A protein surface that mixes hydrophobic side chains, charged groups and exposed backbone poses an awkward problem: a binder must cover the greasy parts while repaying every polar group that it strips of water. This site on ThiS, a thiamine biosynthesis protein from Pseudomonadota, presented such a mixture across a helix end, nearby loops and several strands. The binder was a nanobody of 124 residues.

Target sequence: MITLTLNGEELQLEDNTNIVQLLQKLNLENKRLAVEINQQIVSRSDFNHHILQNQDKVEIVQAIGGGCNNQKY

Starting nanobody: QVQLQESGGGLVQTGGSLRLSCKASGRTFSIQSVAWSRQAPGKQREFVASISWDGDNTYYSGSVKGRFTVSRDNAKETVYLQMNDLKPEDSAVYYCAALALSGSGTLSRLPFYWGRGTQVTVSS

Computed backbone of the complex, before any changes:
């Protein structure tokens, strides 16, 4: 089991979970999203190779065309 | 905003069943999926199960697969977690969370809306 922070909340997941599997668990696999891990955007082509690590800080962000803004939930 | 309210928790014997409810209100059209998590005292919150808002896709953690079923009632904007064959290790506060998109056309963090939780206690 690993513990990561997902959008500001700690969450425990199975070892060897990649980004695709995380999105599957959340039922977000087919949504227009970006994933930031430890303040670095991960390219969508790397999702199935990127294994989440204990204590990773994961941010799932809405990837909509247009501008940027800073939001907290 | 989306608001969530869990209900249906309680005390049950090992082998028993409970059904939890997660009632969504507010901007429910923006919801993409609902996830259940749980947290026992002194432990970290863990993923349990999720369902797409249209009800077509479900996912379960290995520890609950085959025993728990997540479902959605479209008319009531409510997600259910049917818990069967309950074990003492299932004792926890159960939380639902809605994952929603703003639809504003801006890049922003995906908001998670957490409920306040409902206690499930499974006795030996």
């Amino acid at each position: 089991m690993i513990t990561l922070t997902l959008n500001g909340e700690e969450l425990q997941l199975e070892d060897n979970t990649n980004i695709v599997q995380l999105l599957q668990k959340l039922n977000l696999e087919n949504k227009r999203l970006a994933v930031e891990i430890n303040q670095q955007i991960v390219s969508r082509s790397d999702f199935n190779h990127h294994i989440l690590q204990n204590q990773d800080k994961v941010e799932i962000v809405q990837a909509i065309g247009g501008g940027c803004n800073n939001q907290k939930y | 905003q989306v608001q969530l309210q869990e209900s249906g928790g309680g005390l049950v014997q090992t082998g028993g069943s409970l059904r939890l409810s997660c009632k969504a209100s507010g901007r429910t059209f923006s919801i993409q999926s609902v996830a259940w998590s749980r947290q026992a005292p002194g432990k970290q919150r863990e993923f349990v199960a999720s369902i797409s808002w249209d009800g077509d896709n479900t996912y379960y953690s290995g520890s609950v697969k085959g025993r728990f079923t997540v479902s959605r009632d479209n008319a009531k904007e409510t997600v259910y977690l049917q818990m069967n064959d309950l074990k003492p290790e299932d004792s926890a506060v159960y939380y639902c969370a809605a994952l929603a998109l703003s639809g504003s056309g801006t890049l922003s963090r995906l908001p998670f809306y957490w409920g306040r939780g409902t206690q499930v206690t499974v006795s030996s």

Nothing was measured experimentally; all structures and binding effects were computed predictions. Residues are numbered sequentially along each chain, without an antibody numbering scheme.

At the start, the binder's first two binding loops, CDR1 and CDR2, faced the target from Gln24 to Lys31, while CDR3 paired its backbone with target Ile60 and Gln62. Each trial made three changes to the parent, the best design up to that point, so each outcome belonged to the whole set.

Trial 1 changed Ser50 to Asp, Ser52 to Gly and Tyr59 to Gln in CDR2. Ser50 had hydrogen-bonded to target Asn27 and the Lys25 backbone, Ser52 had rested on Asn27, and Tyr59 had lain against target Gln24 and Lys25. The changes weakened predicted binding. No reliable pose emerged, though burying a carboxylate near a backbone carbonyl may have been costly.

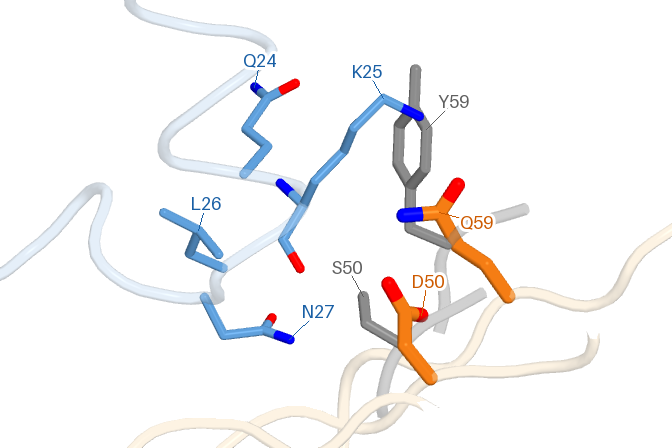
Tyr59 to Gln and Ser50 to Asp beside target Gln24 to Asn27, with old side chains gray, new ones orange and target residues blue. Throughout, dashed lines are the polar contacts of just the one model drawn; the description keeps to bonds found in a majority of the models.

Trial 2 changed Leu99 to Glu, Gly103 to Leu and Leu107 to Phe in CDR3. Leu99 had packed against target Leu26 and Leu28, Gly103 had grazed target Gln62 and Ile64, and Leu107 had met target Ala63. Predicted affinity declined from the parent's. The variant could not be placed with confidence; a charge facing two leucines was one plausible cause.

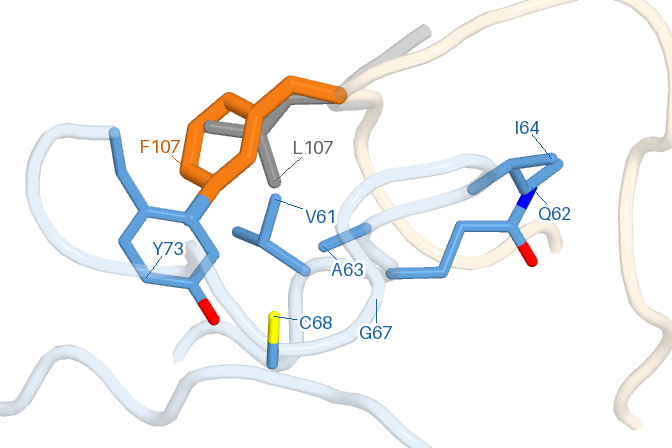
Leu107 to Phe near target Val61, Gln62, Ala63 and Ile64.

Trial 3 changed Leu99 to Ile, Ser102 to Ala and Arg109 to Phe. Leu99 had touched the target's leucine pair, the Ser102 backbone had hydrogen-bonded to target Gln62, and Arg109 had formed a salt bridge with target Glu59. Next to the parent, the variant was predicted to bind worse. Its geometry was uncertain, but phenylalanine cannot form a salt bridge, which may have contributed.

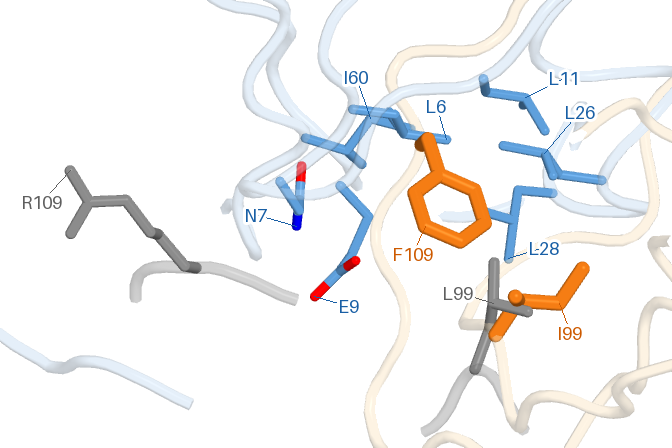
Arg109 to Phe and Leu99 to Ile, overlaid on the parent's pose, near target Asn7, Leu26, Leu28 and Ile60.

Trial 4 changed Leu101 to Phe, Thr106 to Pro and Leu107 to Asp. Leu101 had leaned on target Gln62, Thr106 had brushed target Gln62 and Ile64, and Leu107 had covered target Ala63. Once these were introduced, the modelled interaction strengthened, and the variant became the parent. Phe101 reached target Val61 as well as Gln62, while Pro106 and Asp107 made only glancing contact. Elsewhere, binder Gln44 and Ser50 gained hydrogen bonds to target Gln12 and Asn27, respectively, and binder Gln32 lost its hold on target Lys31. The ring may have covered the strand better, and proline may have stiffened the loop.

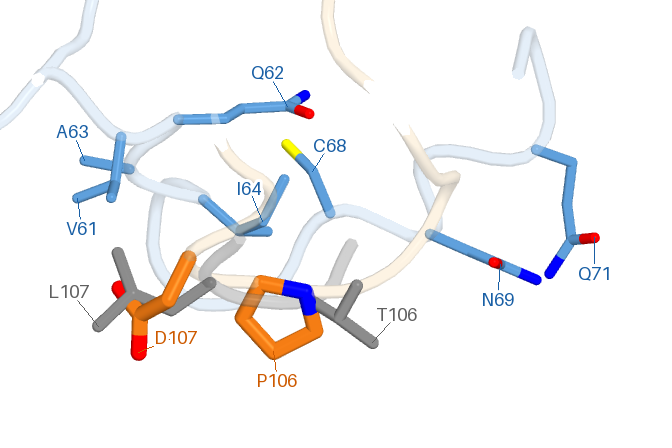
Leu107 to Asp and Thr106 to Pro beside target Val61 to Ile64.

Trial 5 changed Gln32 to Asp, Ser33 to Ala and Asp54 to Ser. Gln32 had skimmed target Asn27, Leu28 and Lys31, Ser33 had hydrogen-bonded to the target's Leu26 backbone and touched Asn27, and Asp54 had lacked a steady partner. Against the parent, the set was predicted to lose on binding. No dependable structure was available to explain why.

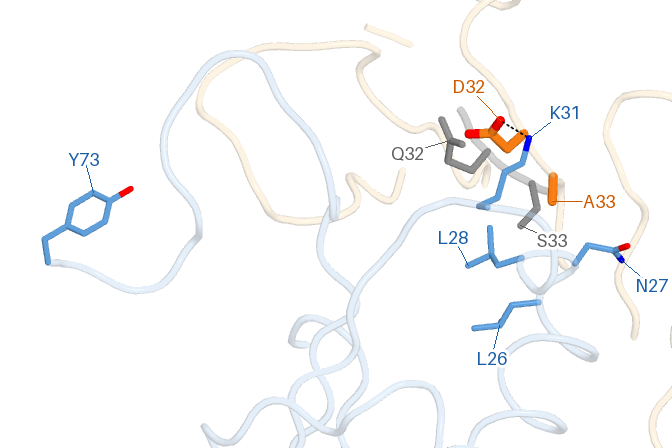
Gln32 to Asp and Ser33 to Ala near target Leu26, Asn27, Leu28 and Lys31.

Trial 6 changed Asn57 to Asp, Asp107 to Asn and Arg109 to Asp. The first two had lightly touched target Asn27 and Val61, respectively, while Arg109 had paired with target Glu59. Carrying these changes, the binder was expected to attach less firmly. The pose was unresolved, but putting an acid opposite Glu59 probably turned attraction into repulsion.

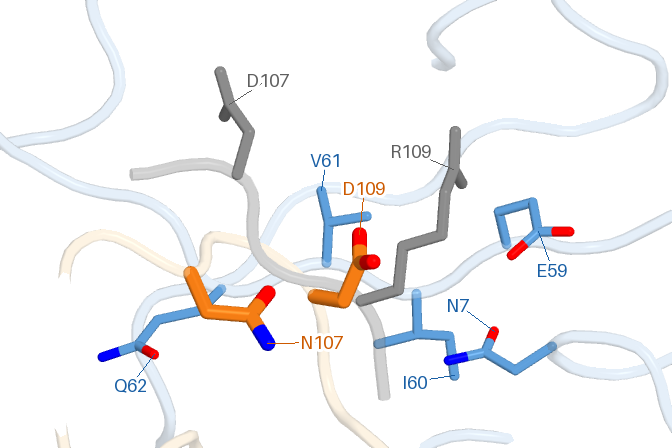
Arg109 to Asp and Asp107 to Asn beside target Glu59 to Gln62.

Trial 7 changed Gln32 to Tyr, Pro106 to Tyr and Asp107 back to Leu. All had sat at the fringe: Gln32 near target Asn27, Leu28 and Lys31, the others near target Val61, Gln62 and Ile64. The changes greatly weakened predicted binding, and no trustworthy pose remained. Larger side chains may have crowded the rim or altered the loops' shape.

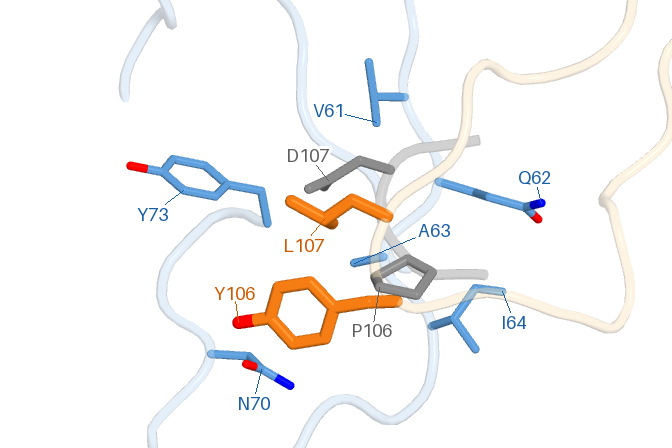
Pro106 to Tyr and Asp107 to Leu near target Val61 to Ile64.

Trial 8 changed Asn57 to Leu, Thr58 to Val and Phe112 to Gly. Asn57 and Thr58 had just reached target Asn27, whereas Phe112 had pressed against target Leu6 and Glu9. Computed affinity fell steeply from the parent's. The new contacts were unclear, but replacing a ring with glycine could both leave a gap and loosen CDR3.

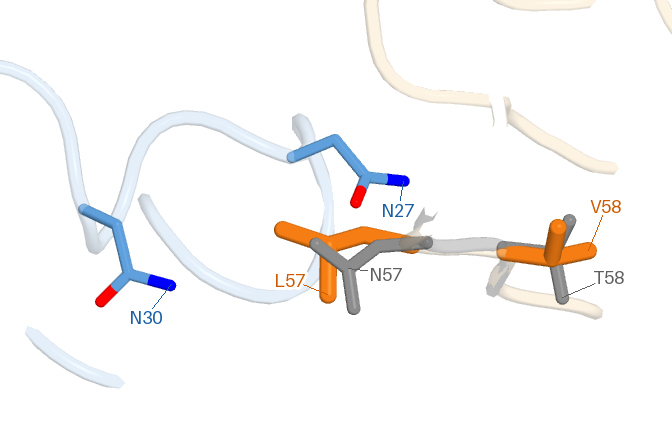
Asn57 to Leu and Thr58 to Val, overlaid on the parent's pose, near target Asn27 and Asn30.

Trial 9 changed Phe29 to Leu, Ile51 to Ala and Tyr59 to Pro. Phe29 had made no lasting target contact, Ile51 had grazed target Asn27, and Tyr59 had covered target Gln24 and Lys25. Compared with the parent, the variant bound worse in the prediction and found no clear pose. Proline lacks both the aromatic face and a backbone NH, so packing or the nanobody's own fold may have suffered.

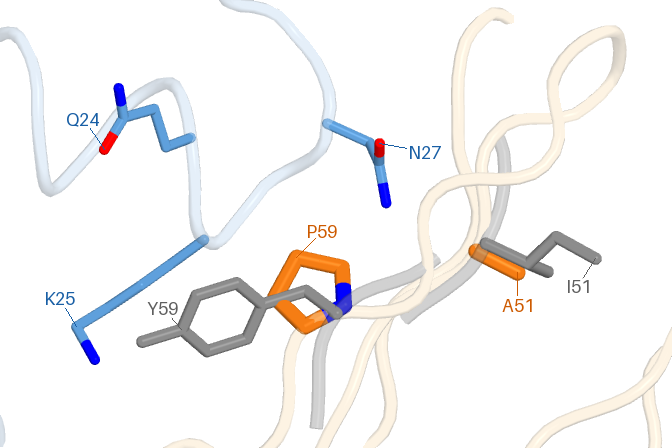
Tyr59 to Pro and Ile51 to Ala beside target Gln24, Lys25 and Asn27.

Trial 10 changed Ser33 to Ala, Asn57 to Gly and Pro111 to Thr. Ser33 had bonded to the target's Leu26 backbone and rested on Asn27, while Asn57 and Pro111 had brushed target Asn27 and Asn7, respectively. With these in place, the predicted interaction strengthened greatly, and the variant became the parent. Ala33 and Gly57 touched the target only lightly, and Thr111 had no steady contact. Binder Trp114 gained a hydrogen bond to target Glu9, while binder Gln44 and Leu110 lost packing against target Gln12 and Leu28. These contacts did not explain so large a gain; the loops may have settled more comfortably. Ser33 to Ala had also appeared in trial 5, a reminder that a set's outcome does not judge each member.

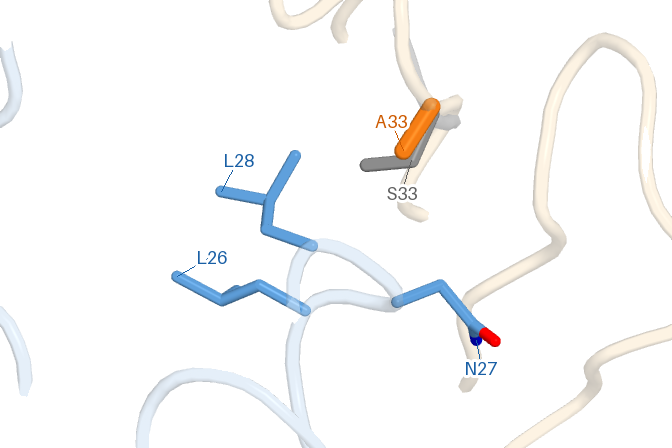
Ser33 to Ala beside target Leu26, Asn27 and Leu28.

Trial 11 changed Ala33 to Asn, Tyr59 to Phe and Leu99 to Lys. Ala33 had skimmed target Leu26 to Leu28, Tyr59 had lain on target Lys25, and Leu99 on target Leu26. Against the parent, this set lost heavily on predicted binding. Its placement was uncertain, but lysine, like glutamate earlier, may have paid for bringing charge to a hydrophobic patch.

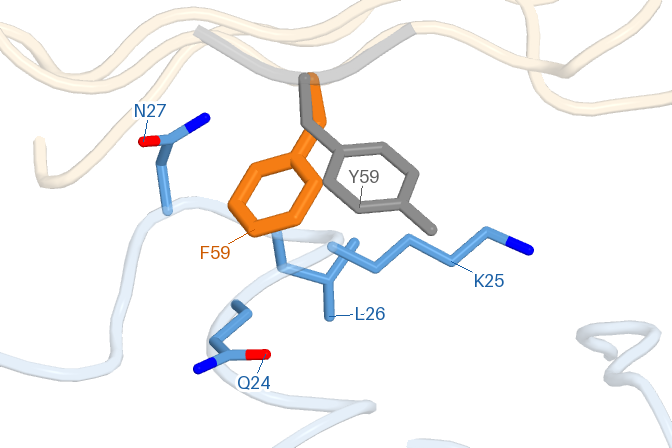
Tyr59 to Phe, overlaid on the parent's pose, beside target Gln24 to Asn27.

Trial 12 changed Gln32 to Glu, Ile51 to Tyr and Asp54 to Gly. In this parent, target Lys31 had formed a hydrogen bond with the binder's Gln32 backbone and a salt bridge with its Asp54; Ile51 had grazed target Asn27. So altered, the binder was predicted to hold less firmly. Glu32 kept the backbone bond and added packing and a salt bridge to Lys31, Tyr51 stayed peripheral, and Gly54 lost contact. The new ion pair may not have compensated for the old one.

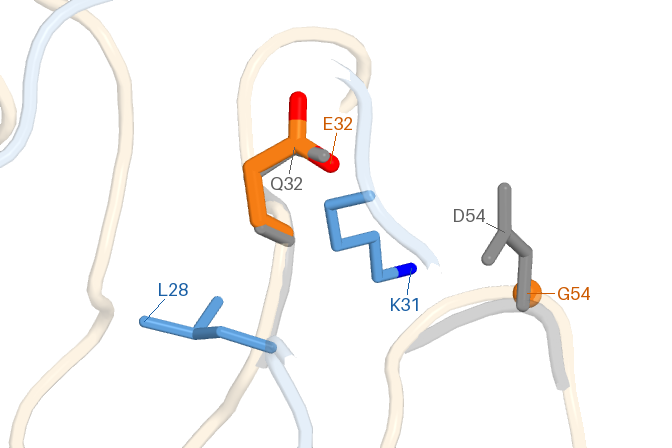
Gln32 to Glu and Asp54 to Gly near target Leu28 and Lys31.

Trial 13 changed Asp54 to Tyr, Phe101 to Gln and Phe112 to Trp. Asp54 had paired with target Lys31, Phe101 had spanned target Ile60 to Gln62, and Phe112 had met target Leu6 and Glu9. The changes weakened computed binding. Tyr54 only brushed Lys31, and Gln101 hydrogen-bonded to Gln62. Trp112 bonded to the Leu6 backbone and packed against target Asn7, Glu9 and Leu26, while binder Leu99 shifted from Leu26 to Asn7. The new hydrogen bonds apparently did not repay the lost packing and salt bridge.

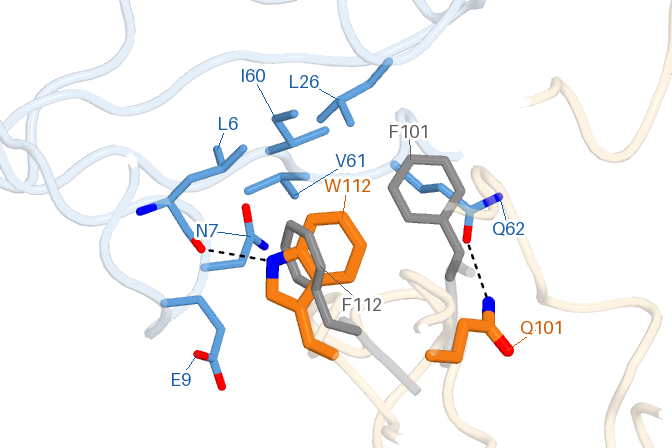
Phe112 to Trp and Phe101 to Gln near target Leu6, Glu9, Leu26 and Gln62.

Trial 14 changed Gly57 to Arg, Phe101 to Arg and Pro106 to Val. Gly57 and Pro106 had just reached target Asn27 and Ile64, respectively, and Phe101 had covered target Ile60 to Gln62. Predicted affinity dropped far below the parent's. No convincing pose emerged, though arginine plausibly made a poor substitute for a nonpolar ring on that strand.

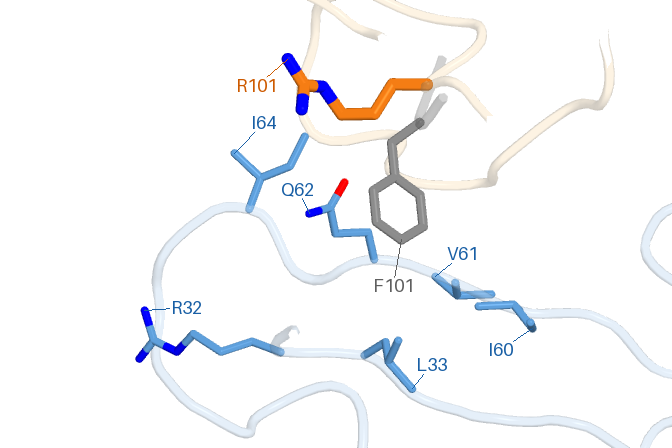
Phe101 to Arg near target Arg32, Leu33 and Ile60 to Gln62.

Trial 15 changed Ile51 to Thr, Leu99 to Phe and Leu110 to Glu. Ile51 had brushed target Asn27, and Leu99 had met target Leu26. Leu110 had packed against target Ile60 while its backbone hydrogen-bonded to target Asn7 and Ile60. Next to the parent, the variant was modelled to bind far worse. With the pose unresolved, buried charge at 110 and crowding at 99 were both possible causes.

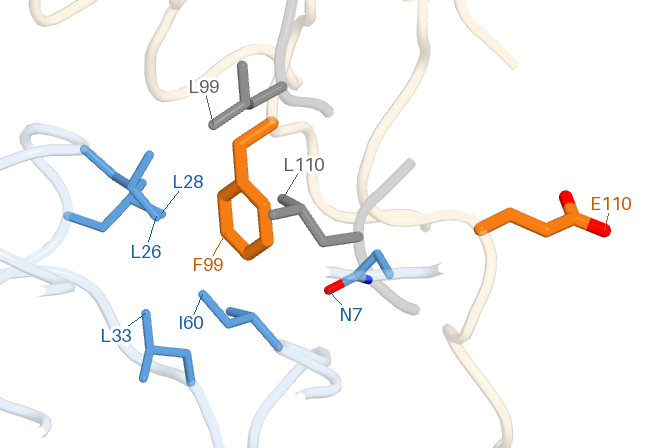
Leu99 to Phe and Leu110 to Glu near target Asn7, Leu26, Leu28 and Ile60.

Trial 16 changed Tyr59 to Asn, Ser108 to Tyr and Leu110 to Ser. Tyr59 had rested on target Lys25, Ser108 had hydrogen-bonded to target Gln62 through both backbone and side chain, and Leu110 had held target Ile60 and Asn7. Once these were introduced, the predicted interaction weakened sharply. The structure was indeterminate, but changing both residues that paired with the target's strand may have disrupted that pairing.

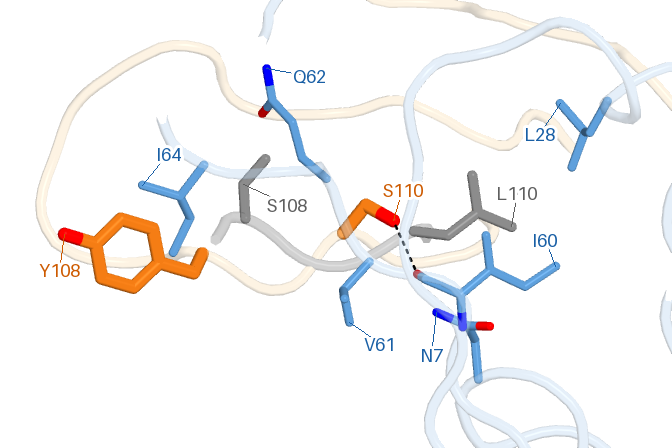
Leu110 to Ser and Ser108 to Tyr near target Asn7 and Ile60 to Gln62.

Trial 17 changed Ser50 to Gly, Gly57 to Ala and Leu99 to Ile. Ser50 had hydrogen-bonded to target Lys25 and Asn27, both Ser50 and Leu99 had touched target Leu26, and Gly57 had skimmed Asn27. Against the parent, the set was expected to lose by a wide margin. No firm pose was found. Removing the serine hydroxyl was one plausible cost, and isoleucine's different branching another.

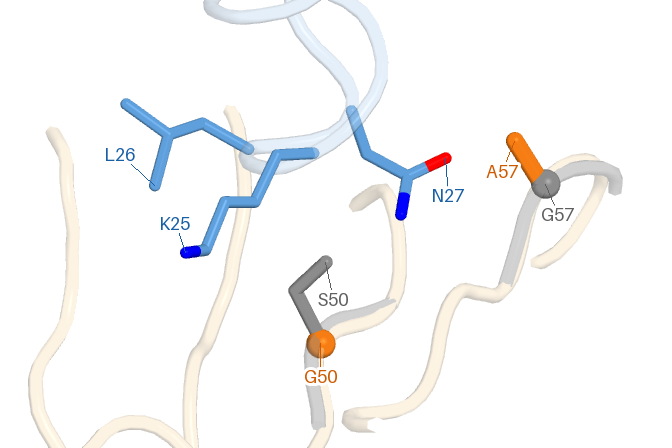
Ser50 to Gly and Gly57 to Ala, overlaid on the parent's pose, beside target Lys25 to Asn27.

Trial 18 changed Gln32 to Pro, Phe101 back to Leu and Asp107 to Gly. The Gln32 backbone had bonded to target Lys31, Phe101 had covered target Ile60 to Gln62, and Asp107 had grazed target Val61, Gln62 and Ile64. Carrying these changes, the binder was predicted to attach much less firmly. Pro32 packed against target Leu28 and Lys31 without the hydrogen bond, Leu101 reached only Gln62, and Gly107 paired with the Gln62 backbone. Binder Leu99 again left target Leu26. Reduced hydrophobic coverage may have outweighed the new contacts.

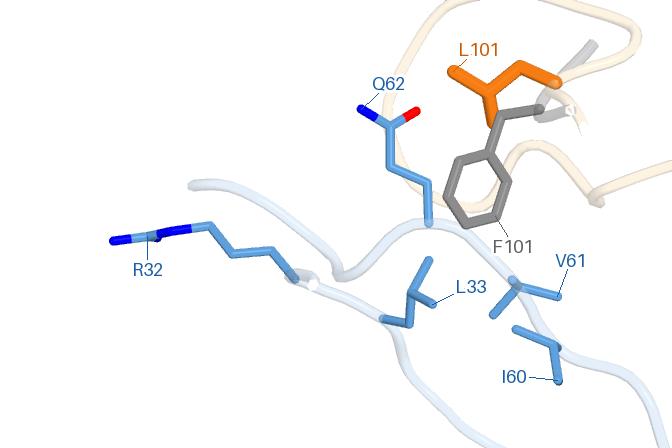
Phe101 to Leu near target Arg32, Leu33 and Ile60 to Gln62.

Trial 19 changed Ser52 to Tyr, Thr58 to Arg and Tyr59 to Pro. Ser52 had touched target Asn27 and hydrogen-bonded to target Lys31, Thr58 had brushed Asn27, and Tyr59 had lain on target Lys25. The changes greatly weakened predicted binding, and the binder shifted. Tyr52 lodged among target Leu11, Leu13, Lys25 and Leu26 and bonded to the Gln12 backbone, Pro59 met target Met1 and Gln12, and Arg58 found no steady partner. Binder Phe47 and Ser50 lost their contacts with Lys25, suggesting that the rebuilt CDR2 no longer fitted the helix end.

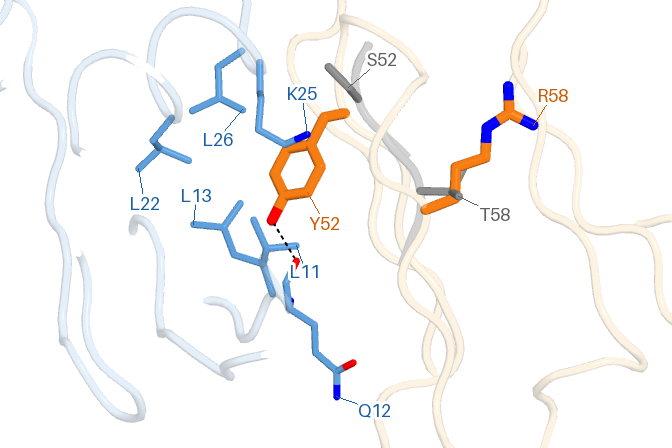
Ser52 to Tyr and Thr58 to Arg, with the parent overlaid on the variant's pose, near target Leu11, Gln12, Leu13, Lys25 and Leu26.

The best design overall came from trial 10 and was predicted to bind far better than the start, with a confidently modelled interface. It carried Leu101 to Phe, Thr106 to Pro and Leu107 to Asp from trial 4, together with Ser33 to Ala, Asn57 to Gly and Pro111 to Thr.

Final nanobody: QVQLQESGGGLVQTGGSLRLSCKASGRTFSIQAVAWSRQAPGKQREFVASISWDGDGTYYSGSVKGRFTVSRDNAKETVYLQMNDLKPEDSAVYYCAALAFSGSGPDSRLTFYWGRGTQVTVSS

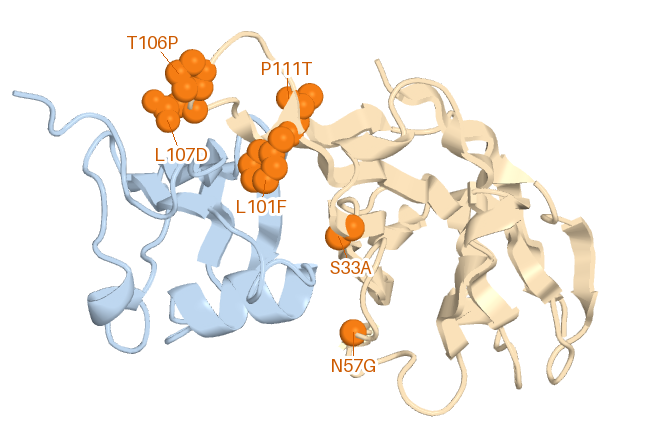
The final complex, with the target pale blue, the binder pale orange and side chains that differ from the start as orange spheres.

Although no change was tested alone, the predictions favored a binder that held two parts of ThiS together. Along the target's strand, they favored backbone pairing through binder Ser108 and Leu110, an aromatic ring at 101 over target Ile60 to Gln62, and a positive charge at 109 facing target Glu36 and Glu59. Beside this, binder Leu99 covered target Leu26, Phe112 covered target Leu6 and Glu9, and Trp114 bonded to Glu9. At the helix end, they favored small hydroxyl side chains at binder 50 and 52 near target Asn27, an acid at 54 for target Lys31, and aromatic rings at 47 and 59 against target Lys25.

At the binder's rim, the favored combination was Ala33, Gly57, Pro106, Asp107 and Thr111, perhaps for loop shape more than contact. The predictions disfavored sets that put charge at 99, 101 or 110, removed the ring at 59, 101 or 112, gave up the salt bridges at 54 or 109, or added bulk at 52 or 108.